Tuning an antibody against molybdopterin-guanine dinucleotide biosynthesis protein B

A histidine in a surface loop marked this site on molybdopterin-guanine dinucleotide biosynthesis protein B from Oceanobacillus, and all three heavy-chain CDRs of the starting antibody Fv converged on it. Every effect described here rests on a computer model's appraisal of the interface, so structures and outcomes alike were computed rather than measured.

Target sequence: MQIIQIVGYKNSGKTTLATKVIETLSKQGKNVASLKHHGHGGVPTGLENTDSMKHKQSGAVVAGVEGDGVLQLVKQTWTIKEMIACYKWMNIETIVMEGFKNEPFPKVVLINRKEELNLLKEVENIQAVILPFEWRDLHLPYPTFCHSEYNVFCAWLMDHLELGFHI

Starting design: VH: QVQLVQSGAEVRKPGASVKVSCKASGDTSSGASISWVRQAPGQGLEWMGSITPLIDLTAYAQKFQGRVTITADESTSTAYMELSSLRSEDTAIYYCARGTRRRNGLDSWGKGTLVTVSS VL: DIQMTQSPSTLSASIGDRVTITCRASEGIYNYLAWYQQKPGKAPKLLIYKASNLQSGAPSRFSGSGSGTDFTLTISSLQPDDFATYYCQQNYRPPYTFGGGTKLEIK

Here is the predicted structure of the unmutated complex.
């Protein structure tokens, strides 16, 4: 199984890149999943006042709702290990993980502003960096791409997925 | 053209530390990195680590993690490599070399600093 | 770590010969491959960067080729000044490992 973390500050283009990566993997026939960290505290939006949330509030450890083969599950206190195990059970080959910057998985780091460069010192297991064109001459100890080079980046990513992003 | 001038040869006893300097002059490219590469007598080249001085970002080979410290002083255009807990196997020529994103290779090299570790 | 396997370790050749030296990476490194020449008692000198680009000031008889895992340095017509040790290096991700070197000797 491969995990690709996409990390960066708010409005760094994480979702745009994650969407492009997912599309690329899917078009090549990979079983791809996504997982996003909700950056503001609390539960993800859209869960309030559902019948399944009422079940959970009444003491259900897991609450589910199914319609037409589509399943939603709510479990309090998921761990990263549990989430990955769940995806493994579903035969997922690759997880595109948006955020979770403190997790140790192989990362692509997006940088948009000078003050964001400190992120390169704060996270571990950096596999590539994407940065603005004005910093194209910055020599980093990682494969480096400009934001305008997403096609080149995705080609690089597909070639290195098994060795660079395998867990 | 950039030139890299290294500090002179050093002799140390086992267990000591050594600090080698590398001063860059000439056409200094913003954002360039400085790598440290060593060569034991009769042996090949071994990459130790690097620094990108503009943002004070370092990388180290795992073999040297915990014993090597690479720093830079932008005001003097000088990089430093300090190797601690020296052993006889650390006897080598230590090179500094410049890398740029455009080339990715080490396009300018210092002349090397011989470090001899003997009792 | 990315292993760099360089061959041959020693090569004997005559002036005028066409010489090839190979370098294999243990995983794909795209074109993030450099070639260096080192003469006894001297620092290495960059010859080829990004697998195939000749460094400014390097003689045009040197050329590099390959991508992915398999790379070649070629000297089209060997000159006396070319007897040296040659190293490949991946500069794709740290540690930036070197090949074991190829000592090119006069036959």
């Amino acid at each position: 199984m491969q995990i690709i973390q996409i990390v960066g500050y708010k409005n760094s283009g994480k979702t745009t890149l994650a969407t492009k990566v997912i599309e690329t993997l899917s078009k090549q026939g990979k079983n791809v999943a996504s997982l996003k960290h909700h950056g503001h505290g609390g539960v993800p939006t859209g869960l309030e006042n559902t019948d399944s949330m009422k079940h959970k509030q009444s003491g259900a450890v897991v609450a589910g709702v199914e319609g037409d083969g589509v399943l939603q599950l709510v479990k309090q206190t998921w761990t990263i290990k549990e989430m990955i195990a769940c995806y493994k059970w579903m035969n997922i080959e690759t997880i595109v993980m948006e955020g979770f910057k403190n997790e140790p998985f192989p990362k692509v780091v997006l940088i948009n502003r000078k003050e964001e460069l400190n992120l390169l010192k704060e996270v571990e297991n950096i596999q590539a960096v994407i940065l603005p064109f004005e910093w194209r001459d910055l020599h980093l100890p990682y494969p480096t791409f400009c934001h305008s080079e997403y096609n080149v980046f995705c080609a690089w990513l597909m070639d290195h997925l098994e060795l660079g992003f395998h867990i | 053209q950039v030139q890299l001038v290294q500090s002179g040869a050093e002799v140390r006893k086992p267990g000591a530390s050594v600090k080698v300097s590398c001063k860059a002059s000439g056409d200094t490219s913003s954002g360039a990195s400085i790598s440290w590469v060593r060569q034991a007598p009769g042996q090949g080249l071994e990459w130790m680590g690097s620094i990108t001085p503009l943002i004070d970002l370092t990388a180290y080979a795992q073999k040297f993690q915990g014993r090597v410290t690479i720093t830079a002083d932008e005001s003097t255009s000088t990089a430093y490599m300090e190797l601690s807990s020296l052993r006889s196997e650390d006897t080598a020529i230590y090179y500094c070399a410049r890398g740029t994103r455009r080339r990715n290779g080490l396009d300018s090299w210092g002349k090397g600093t011989l470090v001899t570790v003997s009792s | 770590d990315i292993q760099m396997t360089q061959s041959p370790s020693t090569l004997s050749a005559s002036i005028g010969d066409r010489v090839t030296i190979t370098c294999r990476a243990s995983e794909g490194i795209y074109n993030y491959l450099a070639w260096y020449q080192q003469k006894p008692g001297k620092a290495p000198k960059l010859l080829i960067y990004k697998a195939s680009n000749l460094q400014s000031g390097a003689p045009s008889r040197f050329s590099g080729s390959g991508s992915g895992t398999d790379f070649t340095l070629t000297i089209s017509s060997l000159q006396p000044d070319d007897f040296a040790t040659y190293y490949c290096q991946q500069n794709y991700r740290p540690p930036y490992t070197f090949g074991g070197g190829t000592k090119l000797e006069i036959k």

Numbering is sequential along each chain. Antibody residues carry HC or LC, for heavy or light chain, and unlabelled residues belong to the target. The histidine was H139, in the loop running from E134 to P143. The light chain also reached the helix bearing W156, D159 and H160. Each step mutated the working design, the best so far, and was compared with it.

The run began with HC D56->S in CDR-H2, where the aspartate only grazed K121. Predicted affinity was essentially unchanged. Serine grazed K121 too, suggesting that the charge had contributed little, and the starting design stayed in place.

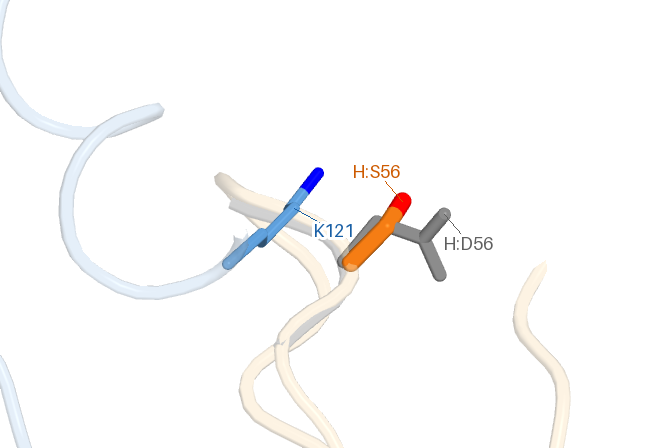
HC D56->S beside K121, with the old side chain gray, the new one orange and target residues blue. Only one of the repeated predictions is pictured each time, with dashes for its possible hydrogen bonds; a bond that most other predictions lack is treated as absent in the text.

The second step combined HC G31->K, HC S33->K and LC Y30->A. In CDR-H1, the glycine made a backbone hydrogen bond with H139, and the serine both hydrogen-bonded to and packed against it. The CDR-L1 tyrosine lay on W156 and D159 and bonded to the W156 backbone. The set was expected to reduce affinity sharply and was dropped. No reliable pose emerged. Lysine may have crowded H139, but the mutations could not be judged separately.

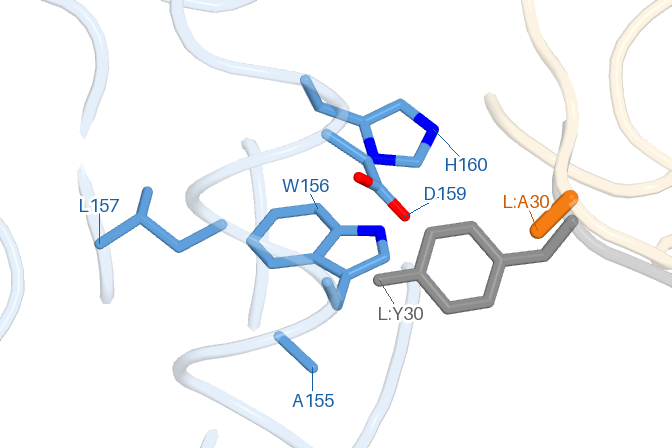
LC Y30->A near W156, D159 and H160, with the variant laid onto the earlier design's pose.

Next, HC G31->E was paired with HC D56->S, at the backbone contact with H139 and the glancing contact with K121. This pair was expected to enhance affinity and became the working design. Glutamate kept the backbone bond and added packing against W135 and L138, while serine still just brushed K121. Since the serine alone had been neutral, the glutamate probably supplied the gain, with its methylenes covering hydrophobic surface that glycine could not reach.

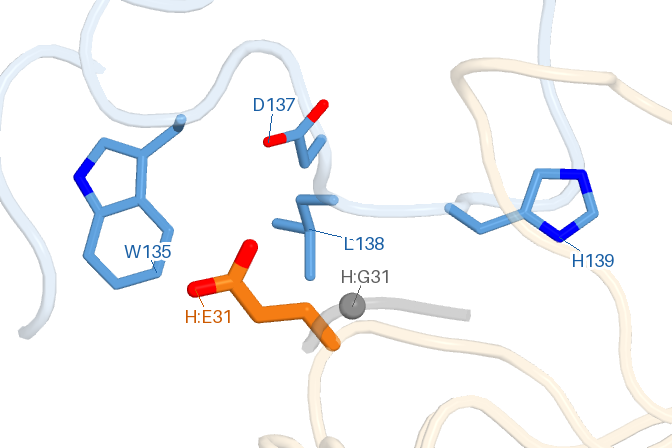
HC G31->E with W135, D137, L138 and H139.

The fourth step made HC G99->A, LC G28->N and LC Y30->D. The CDR-H3 glycine bonded to H139 through its backbone, the CDR-L1 glycine scarcely reached H160, and the tyrosine now packed on W156 and H160 and hydrogen-bonded to D159. Together they were expected to enhance affinity greatly, and all were carried forward. Alanine rested against H139, asparagine against H160, and aspartate both packed on and hydrogen-bonded to H160. Closer engagement of these histidines may have outweighed placing the aspartate near the like charge of D159, though no single mutation could be credited.

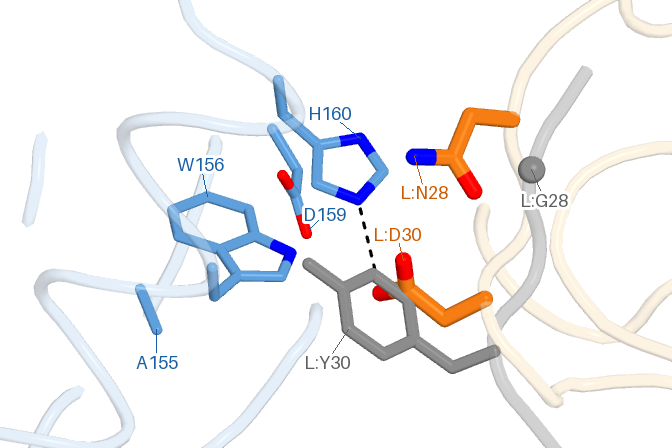
LC Y30->D and LC G28->N with W156, D159 and H160.

HC I55->F and HC R101->W followed. The CDR-H2 isoleucine packed on L117 and bonded through its backbone to K121. The CDR-H3 arginine lay along R136, D137, L138, H139 and T144, hydrogen-bonding to the T144 backbone. A large predicted loss of affinity ruled the pair out. The model found no convincing complex, and either aromatic ring might have been a poor fit.

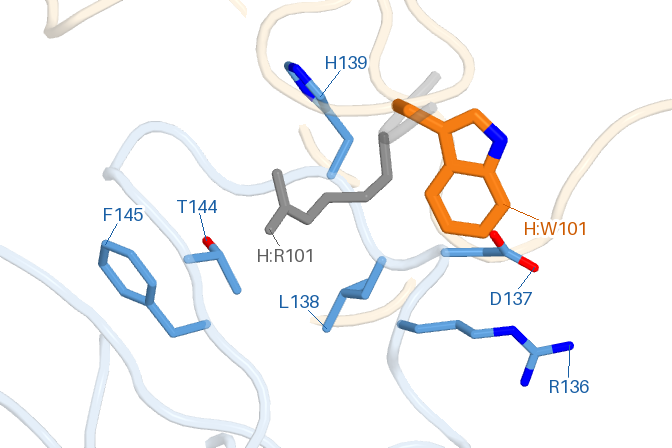
HC R101->W near R136 to H139 and T144, with the variant laid onto the earlier design's pose.

In the sixth step, HC R101->H replaced that same arginine along the loop, and LC P94->Y replaced a CDR-L3 proline resting on P141. These were also expected to reduce affinity severely and were discarded. The pose was uncertain. Histidine lacks arginine's reach, and tyrosine may have been too bulky beside P141.

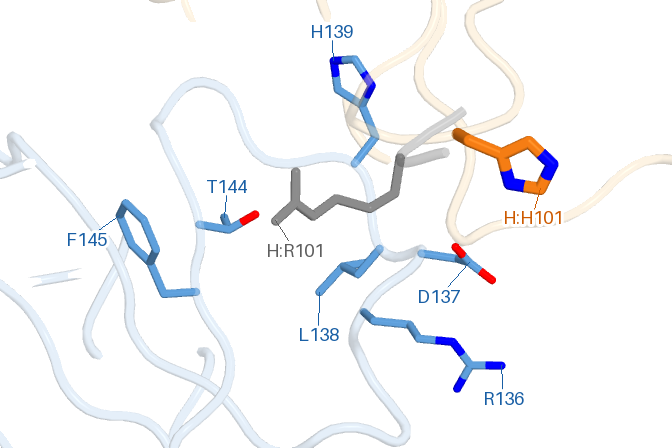
HC R101->H with R136 to H139, T144 and F145.

LC N28->A then tested the asparagine packed against H160. On its own it was expected to reduce affinity, so asparagine stayed. Alanine hardly reached the histidine, which suggested that a longer side chain was useful here and had contributed to the fourth step's gain.

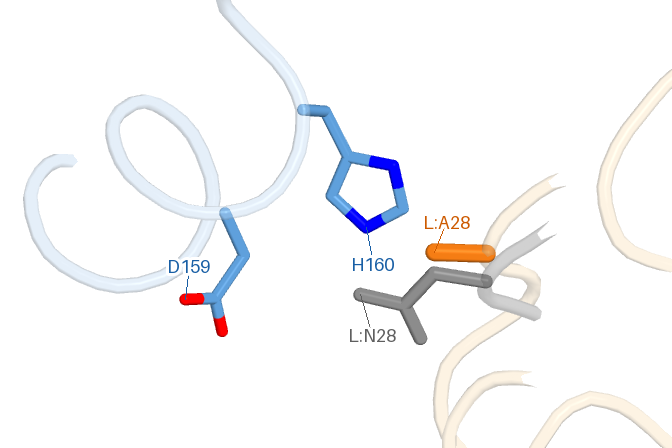
LC N28->A with D159 and H160.

The eighth step tried HC I55->F alone, at the contact with L117 and K121. Predicted affinity fell steeply, and the mutation was rejected. With no dependable pose, crowding by the ring was only an inference, but this mutation was enough to account for the fifth step's result without the tryptophan.

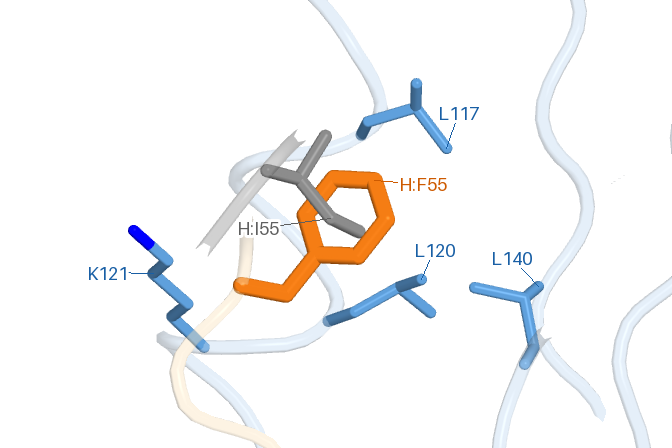
HC I55->F with L117, L120, K121 and L140.

HC S33->V, HC A99->P and LC N28->V came next. The serine and alanine both touched H139, the serine with a hydrogen bond, and the asparagine touched H160. The trio was expected to reduce affinity greatly and was set aside. It could not be placed confidently on the target. Valine lacks serine's hydroxyl and proline constrains the backbone, so several causes were plausible.

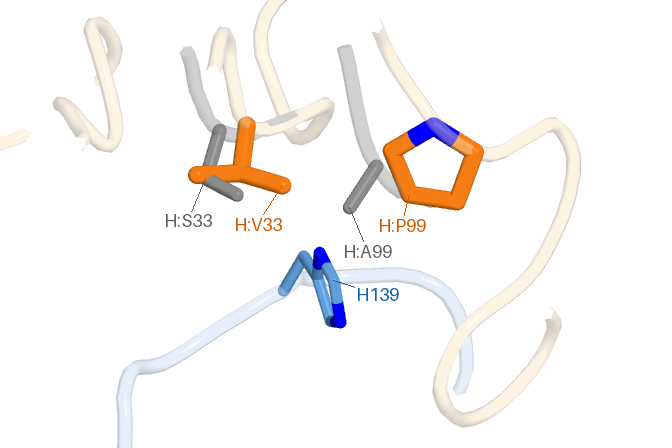
HC S33->V and HC A99->P around H139.

The tenth step joined HC L57->K, at a CDR-H2 leucine packed on P141, with LC Y96->A, at a CDR-L3 tyrosine skimming L140, P141 and Y142. The working design survived, as the pair was expected to reduce affinity markedly. There was no trustworthy pose to inspect. Adding charge and removing a ring may each have spoiled the nonpolar surroundings of P141.

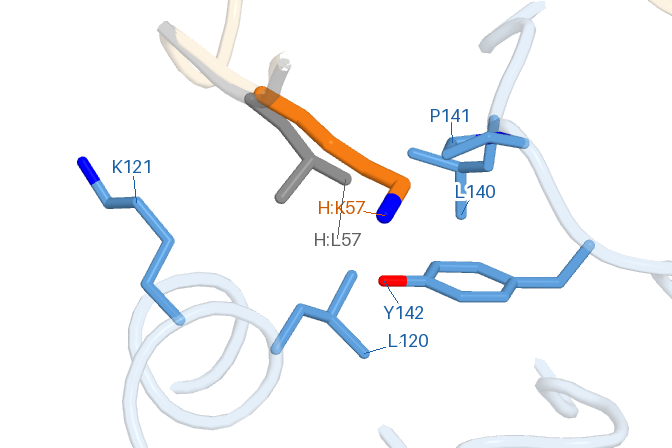
HC L57->K near L120, K121 and P141, with the variant laid onto the earlier design's pose.

HC T52->S, HC R101->G and LC D30->E were then made together. The CDR-H2 threonine bonded to the H139 backbone, the arginine spanned the loop and T144, and the aspartate held H160. Predicted affinity dropped far, and none was kept. Serine preserved the backbone bond, but glycine offered only a backbone bond to D137. Glutamate packed on W156, still near D159, and both it and LC N28 lost hold of H160. The losses along the loop and at H160 were the likeliest causes.

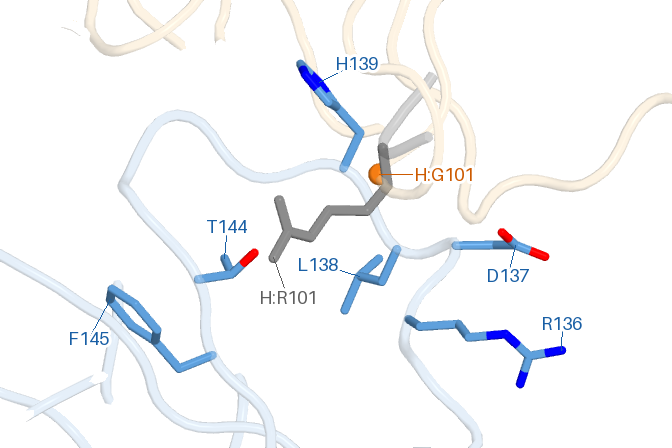
HC R101->G with R136 to H139, T144 and F145.

The twelfth step coupled HC E31->G with HC R101->W, the arginine still lying along the loop. The glutamate packed on L138, bonded to the H139 backbone and sat near the like charge of D137. This combination was expected to reduce affinity heavily and was not adopted. Glycine retained only the backbone bond, tryptophan touched only D137, and HC L54 came away from W135 and L138. Thinner coverage of the loop probably explained the loss, with each mutation's share unresolved.

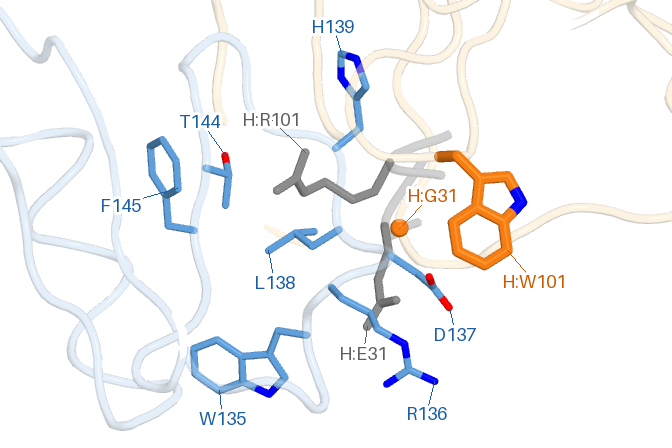
HC R101->W and HC E31->G with W135 to H139 and T144.

HC I55->Q returned to the isoleucine against L117 and K121. It was expected to reduce affinity by a wide margin, and isoleucine remained. Yet glutamine kept both contacts, while HC L57 gained packing on K121 and HC L54 lost W135. These shifts did not readily explain so large an effect. Taken with phenylalanine, the result suggested a need for a compact aliphatic side chain.

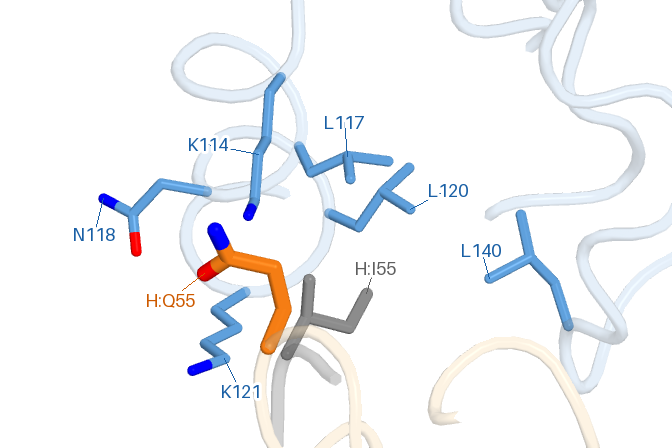
HC I55->Q with L117, N118, L120 and K121.

In the fourteenth step, HC S33->P removed the hydroxyl bonded to H139, and HC L57->V shortened the leucine on P141. A steep predicted fall in affinity left the working design as it was. The complex was not reliably modelled. Proline could have distorted CDR-H1, or valine could have fallen short of P141.

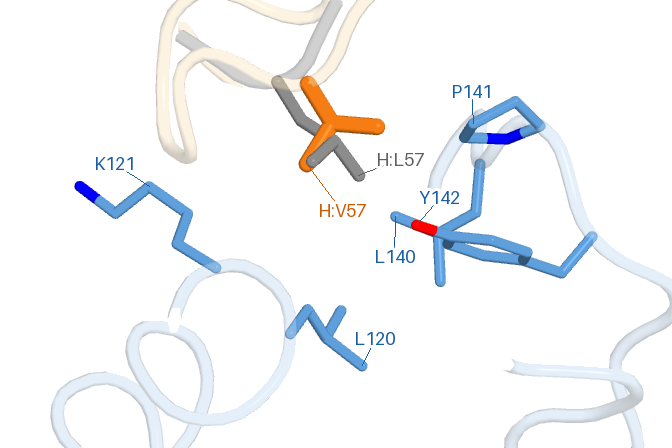
HC L57->V with L120, K121, L140 and P141.

HC S33->Q, HC T52->I and HC N104->A each altered a residue hydrogen-bonded to H139, the threonine by way of the target's backbone. They were expected to reduce affinity drastically and were abandoned. No credible pose remained, consistent with dismantling the polar network around the histidine, although no individual bond was tested.

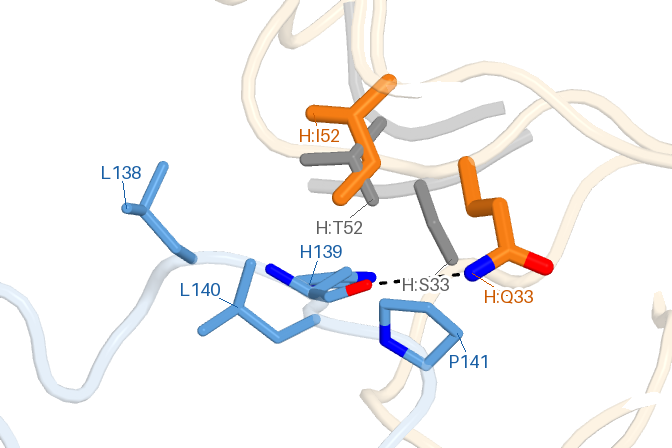
HC T52->I and HC S33->Q with L138, H139, L140 and P141.

LC P94->A revisited the proline packed on P141. This mutation was expected to enhance affinity and entered the working design. Alanine made a backbone hydrogen bond with P141, and LC Y96 now packed on H139 and bonded to the L140 backbone. Proline has no amide hydrogen to donate, so alanine probably freed a donor without the bulk of the tyrosine tried earlier.

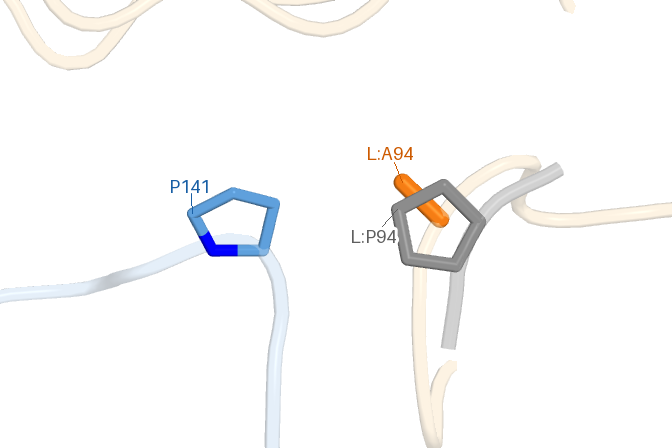
LC P94->A beside P141.

HC R102->K changed a CDR-H3 arginine that formed a salt bridge with D137. It was expected to leave affinity about the same, and arginine was retained. Lysine made no persistent target contact, so the bridge apparently added little.

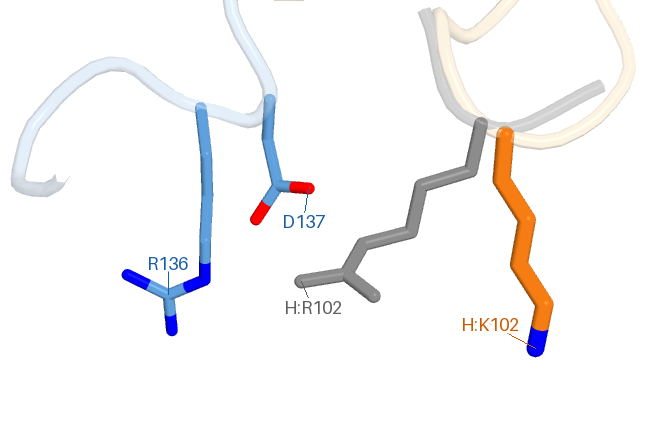
HC R102->K with R136 and D137.

The best design came from the sixteenth step and carried HC G31->E, HC D56->S, HC G99->A, LC G28->N, LC Y30->D and LC P94->A. Its interface was confidently modelled, and the mutations together were expected to enhance affinity greatly over the start.

Final design: VH: QVQLVQSGAEVRKPGASVKVSCKASGDTSSEASISWVRQAPGQGLEWMGSITPLISLTAYAQKFQGRVTITADESTSTAYMELSSLRSEDTAIYYCARATRRRNGLDSWGKGTLVTVSS VL: DIQMTQSPSTLSASIGDRVTITCRASENIDNYLAWYQQKPGKAPKLLIYKASNLQSGAPSRFSGSGSGTDFTLTISSLQPDDFATYYCQQNYRAPYTFGGGTKLEIK

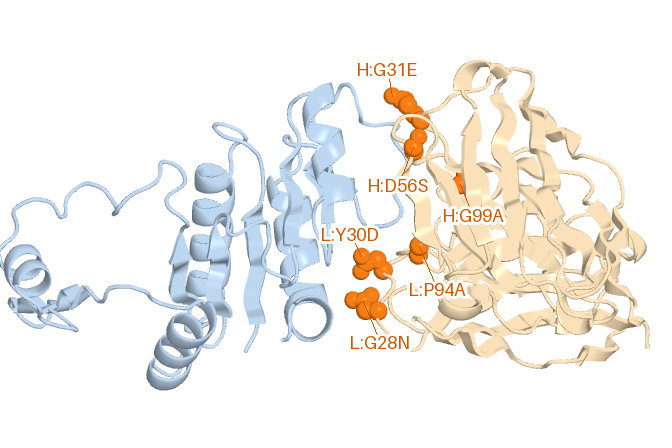
The whole final complex, with the target pale blue, the binder pale orange and side chains that differ from the start as orange spheres.

The predictions favored a binder that surrounded H139 with small hydroxyl side chains at HC S33 and HC T52, laid HC R101 along the loop to T144, and covered L138 with HC E31 and HC L54. Every variant replacing HC S33 or HC R101 fared much worse, though always alongside other mutations. L117 was best met by the compact, aliphatic HC I55, and P141 by HC L57 and the free backbone amide of LC A94, with LC Y96 nearby. Around H160, the predictions favored polar side chains at LC N28 and LC D30, beside the retained LC Y92. Charge at HC positions 56 and 102 mattered little. They argued against an aromatic or polar replacement for HC I55, trimming LC N28 to alanine, proline at LC position 94 and, less directly, bulk or rigidity beside H139.